Mutating a nanobody against a Streptomyces phosphopantetheine-binding protein

The target was a phosphopantetheine-binding protein from Streptomyces, or possibly one domain of it. Its sequence was: MPLNSARFELTQVRADILSLLGEHIPVQEGVPDDEDLSARGLTSMAIVALIYSIEDHFEVEIPESQMQLRNFLTVKGITEIVLANQR

The site was a mostly helical surface with a hydrophobic patch beside a run of acidic residues. The starting nanobody directed at it was: QVQLVESGGGLVQPGGSLRLSCAASGFTFSRWDLGWFRQDPGKEREFVAALFGIDGSTAYADSVKGRFTISRDNAKNTLYLQMNNPKPEDTAVYYCARGRPFKDVGVPSNYKYWGQGTQVTVSS

Both chains were numbered sequentially, without an antibody numbering scheme. On the target, V48, A49 and Y52 formed the hydrophobic patch, and E55, D56, E59 and E61 the acidic run. All structures and outcomes were computed rather than measured, with each change in binding reflecting how a predictive model rated the variant's interface. Each step was made on, and compared with, the best design so far, called the current lead.

Step 1 made P101I in CDR3, where the proline rested against the target's Y52. The variant was predicted to bind far worse and was dropped. It could not be placed reliably on the target, perhaps because the rigid proline ring had held the loop in shape.

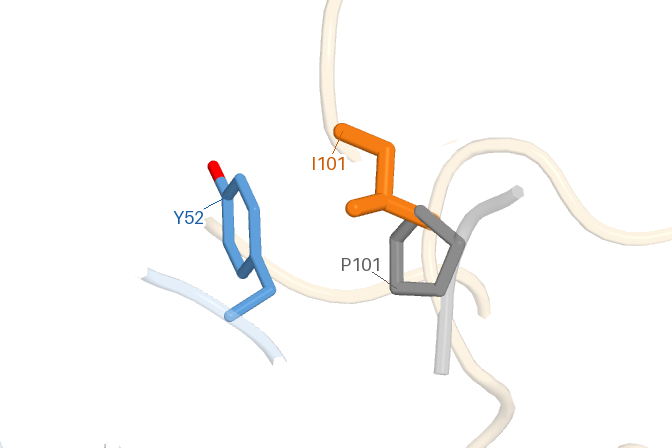
P101I beside the target's Y52, with the old side chain in gray, the new one in orange and the target in blue. These views use one predicted model apiece and draw its polar contacts as dashes; some don't hold up in repeat predictions, and the text doesn't count them.

Step 2 paired S30R in CDR1 with I54L in CDR2; neither original residue had a steady target contact. The pair ranked higher and became the current lead. L54 only grazed the target's Y52, R30 found no steady partner, and the binder's K103 lost its salt bridge to the target's E23. The contacts did not explain the gain, though extra positive charge may have suited the acidic surface.

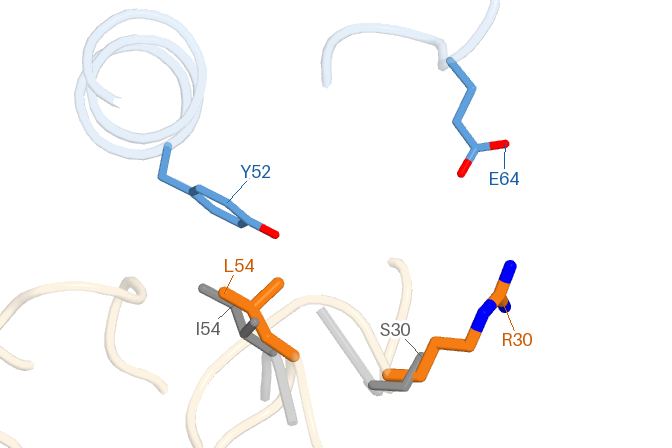
S30R and I54L, with the target's Y52 and E64.

Step 3 combined R31V in CDR1 with P101V and Y113L in CDR3. R31 had lain against the target's Y52, made a backbone hydrogen bond to it, and formed salt bridges with E55 and E61. P101 had also touched Y52, while Y113 brushed the target's D56 and E59. The variant ranked far lower, with no dependable pose. Valine could not replace arginine's salt bridges, but the lost proline might have been enough alone.

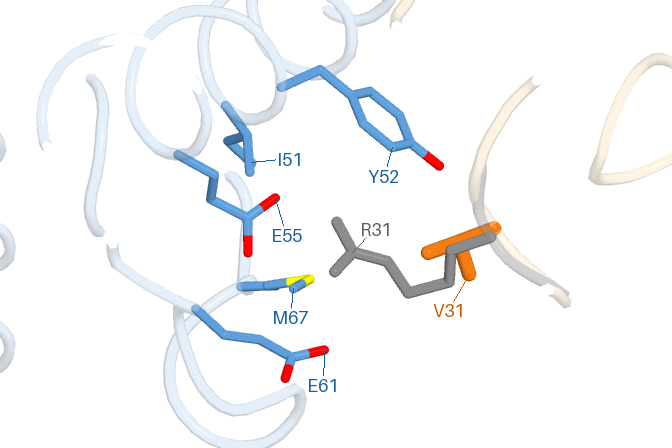
R31V laid onto the earlier design's pose, with the target's I51, Y52, E55, E61 and M67.

Step 4 made Y113R, replacing the tyrosine that brushed the target's D56 and E59. The modelled interaction got stronger, and the mutation joined the current lead. R113 formed a salt bridge with E59 and a hydrogen bond to the backbone of D56. The binder's R100 gained a salt bridge to D56, while its F102 left the hydrophobic patch. Better charge pairing probably outweighed the lost packing.

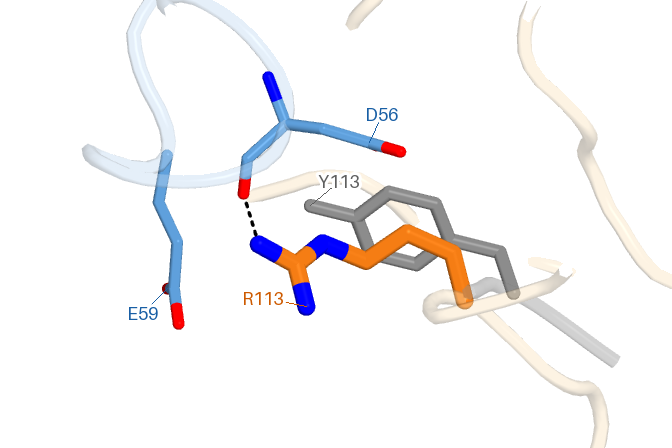
Y113R, with the target's D56 and E59.

Step 5 introduced G26Y in CDR1, at a glycine that skimmed the target's E61. It was predicted to be strongly deleterious. Y26 made only marginal contact with the target's E61 and R87, and the binder's R100 stopped packing against D56. The loop may have needed glycine's small size or backbone freedom.

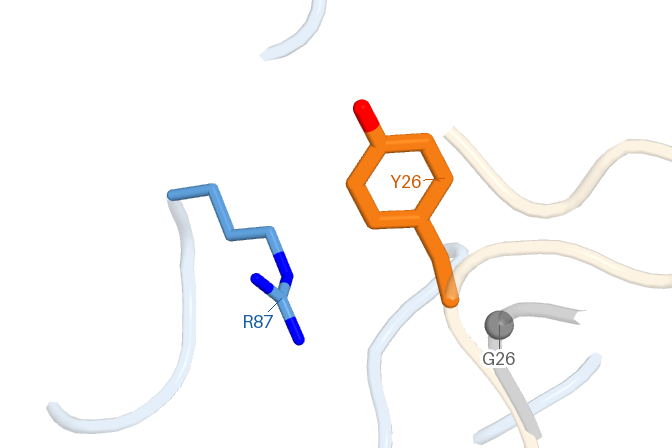
G26Y, with the target's R87.

Step 6 made D104N, N110S and R113Y in CDR3. Of the old residues, only R113 had steady partners, the target's D56 and E59. This variant was expected to be a much weaker binder. Y113 hardly reached either one, and the binder's R100 lost its salt bridge, although F102 returned to the hydrophobic patch. Undoing step 4 plausibly contributed, but the other mutations could also have disturbed the loop.

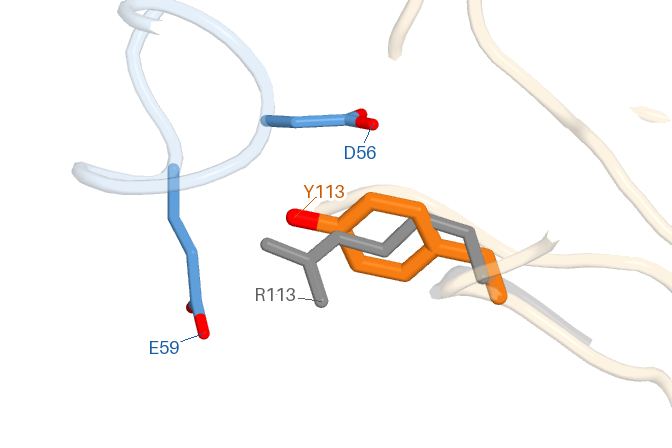
R113Y, with the target's D56 and E59.

Step 7 brought together R31H, K112M and R113W. On the target, R31 had engaged Y52 and E55, K112 had leaned on D56, and R113 had held D56 and E59. The design ranked far lower, and its placement was uncertain. Removing three positive side chains from an acidic site was a likely cause, though none could be singled out.

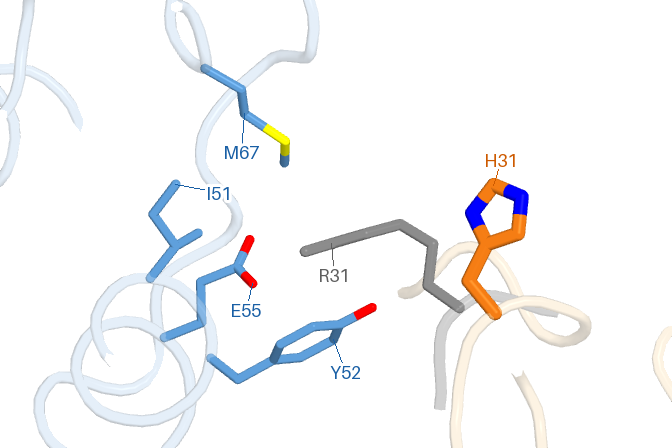
R31H laid onto the earlier design's pose, with the target's I51, Y52, E55 and M67.

Step 8 combined F27L in CDR1 with K112I in CDR3, replacing a light contact with the target's E61 and packing against its D56, respectively. Binding was predicted to be far worse. No reliable pose emerged, so contacts could not show which mutation mattered.

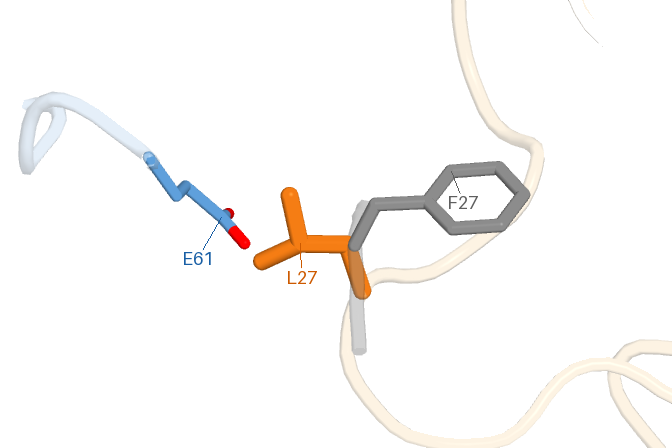
F27L laid onto the earlier design's pose, with the target's E61.

Step 9 made W32R, F102L and R113Y. W32, in CDR1, had spanned the target's Y52, E55 and D56, F102 had rested on its M45, and R113 had engaged its D56 and E59. The modelled interaction got weaker. In a shifted pose, R32 packed only against E55, L102 met A49 and Y52, and Y113 hydrogen-bonded to E59. The binder's R31 lost its hydrogen bond to Y52, and R100 lost packing. The broad tryptophan ring may have helped seat the nanobody, though its role was not isolated.

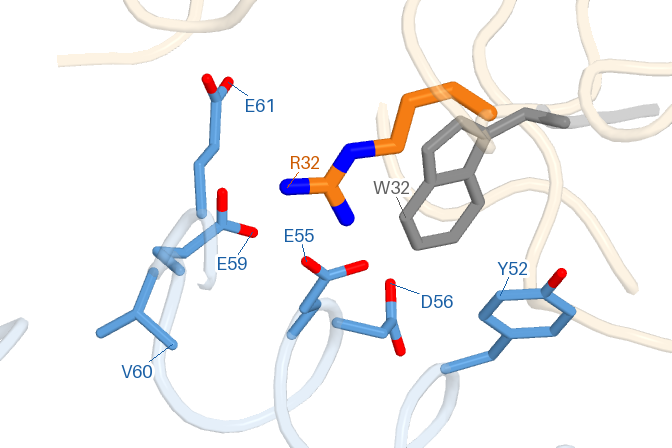
W32R, with the target's Y52, E55, D56, E59, V60 and E61.

Step 10 paired G26N, near the target's E61, with R31Y, at the arginine engaging its Y52 and E55. The pair was predicted to be strongly deleterious and gave no trustworthy pose. Tyrosine could not keep the salt bridge, and losing the glycine may have added to the cost.

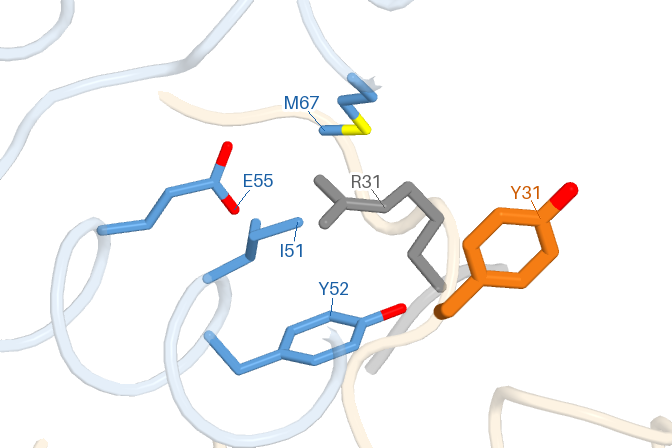
R31Y, with the target's I51, Y52, E55 and M67.

Step 11 combined W32Y, F52R and R113Y. The binder's F52, in CDR2, had no steady partner, whereas W32 had covered the target's Y52, E55 and D56, and R113 its D56 and E59. The variant ranked far lower and could not be positioned with confidence. A smaller ring at position 32 was one possible cause.

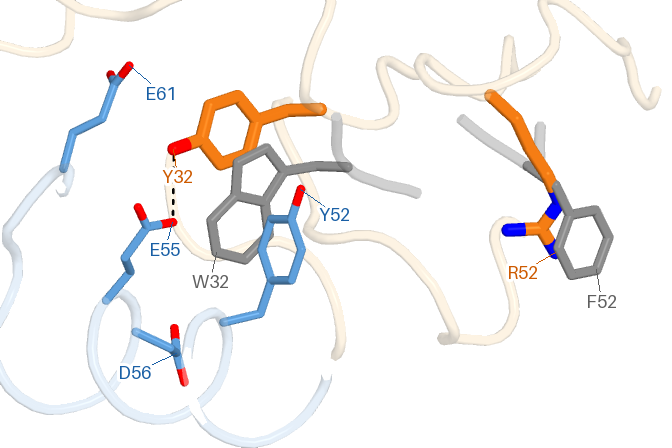
W32Y and F52R, with the target's Y52, E55, D56 and E61.

Step 12 made L54I, reverting a CDR2 residue that by then had no steady target contact. It was predicted to be about neutral, and the current lead kept leucine. I54 made no steady contact either. This suggested that S30R had supplied the gain in step 2.

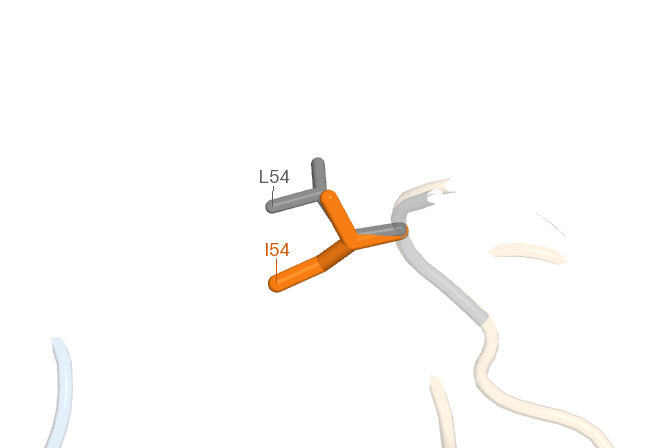
L54I, with no target residue close enough to be drawn.

Step 13 exchanged basic residues in CDR3 with R98K and K112R. R98 had formed a salt bridge with the target's D56, against which K112 also packed. The result was expected to be a much weaker binder and had no dependable pose. Since net charge was unchanged, side-chain reach or shape probably mattered at one or both positions.

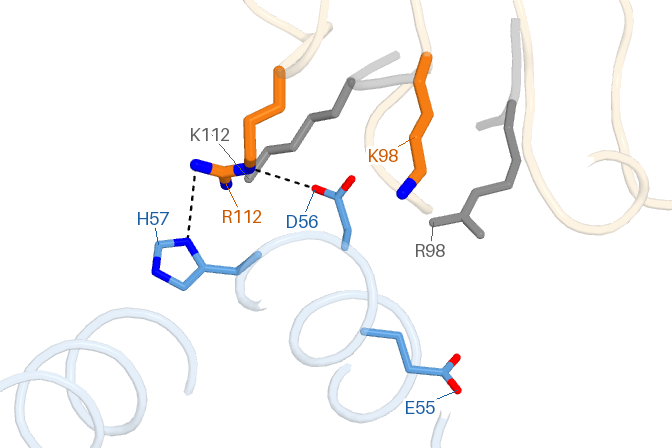
R98K and K112R, with the target's E55, D56 and H57.

Step 14 introduced R100Y in CDR3, where arginine had touched the target's Y52 and formed a salt bridge with D56. The modelled interaction got much weaker. Y100 packed against the target's S53 and D56 and hydrogen-bonded to the latter. The binder's R113 gained a salt bridge to D56, but K112 lost its packing there. The bulky ring may have fitted this crowded spot poorly.

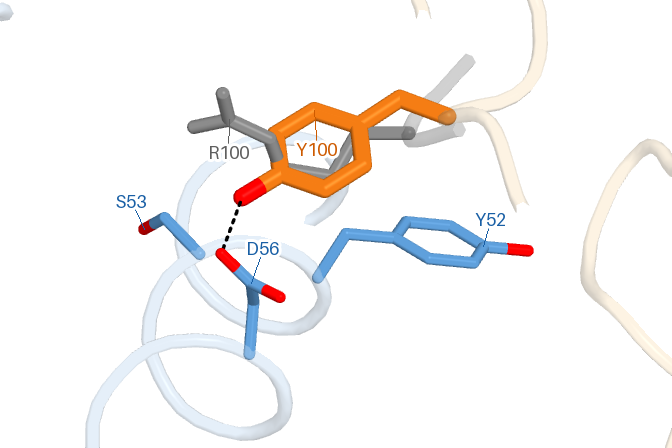
R100Y, with the target's Y52, S53 and D56.

Step 15 made F27I, at the phenylalanine that grazed the target's E61. It was predicted to bind far worse. I27 had no steady contact, the binder's T28 traded its hydrogen bond to E61 for simple packing, and R100 stopped packing against the target's D56. The aromatic ring probably supported CDR1 from within.

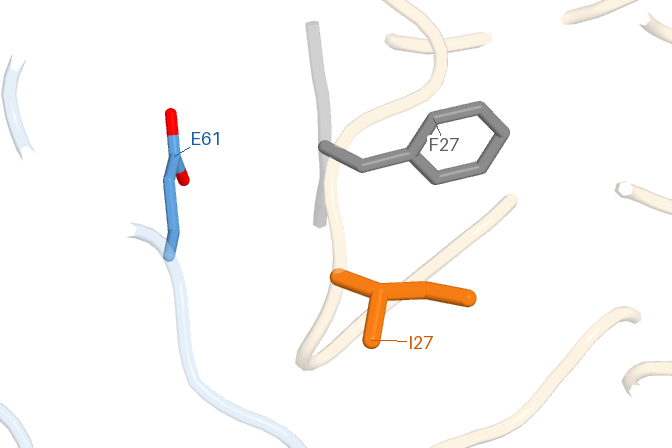
F27I, with the target's E61.

Step 16 combined F52R, R100Q and R113Y. The binder's F52 had no steady partner, R100 had engaged the target's Y52 and D56, and R113 its D56 and E59. The variant ranked higher and became the current lead. Q100 packed against the target's Y52, S53 and D56 and hydrogen-bonded to D56, while F102 regained the hydrophobic patch. R52 had no steady contact, and Y113 only light ones. Slim, polar glutamine may have satisfied D56 while leaving room for F102, but no variant isolated it. Both other mutations had appeared in lower-ranking designs, so the combination mattered.

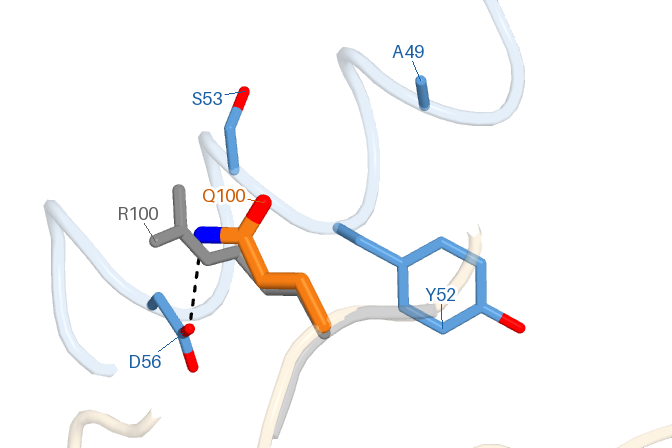
R100Q, with the target's A49, Y52, S53 and D56.

That design, carrying S30R, F52R, I54L and R100Q, was the best overall. It was predicted to bind far better than the start, with moderate confidence in its interface. Its sequence was: QVQLVESGGGLVQPGGSLRLSCAASGFTFRRWDLGWFRQDPGKEREFVAALRGLDGSTAYADSVKGRFTISRDNAKNTLYLQMNNPKPEDTAVYYCARGQPFKDVGVPSNYKYWGQGTQVTVSS

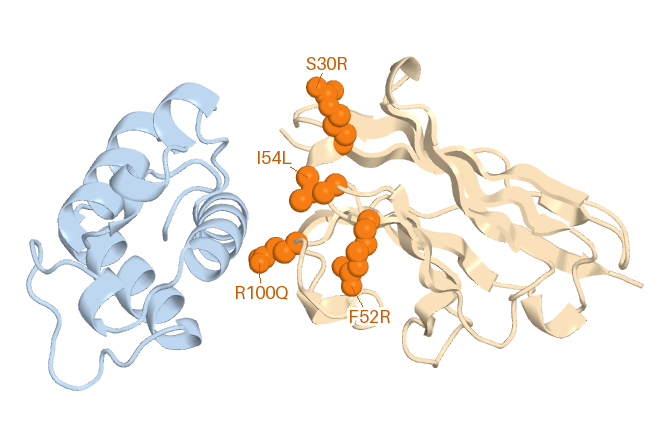
The final complex, with the target in pale blue, the binder in pale orange and side chains differing from the start as orange spheres.

The predictions favored a binder that surrounded the target's Y52 using R31, W32, Q100, P101 and F102, with F102 extending a hydrophobic ring onto V48 and A49. At the target's acidic run they favored well-placed basic and polar side chains: R31 for E55, R98 and Q100 for D56, K112 for E59, and T28 for E61. Arginine at position 113 helped in one background but was not essential, and arginines at binder positions 30 and 52 were accommodated without steady contact.

The predictions disfavored tyrosine at binder positions 26 and 100 and isoleucine at 27 and 101, which suggested preserving loop-shaping residues even where they hardly met the target. Every variant altering R31, W32, R98 or K112 also ranked lower, though always alongside other mutations, so the favored course was to keep that large ring and those particular basic side chains.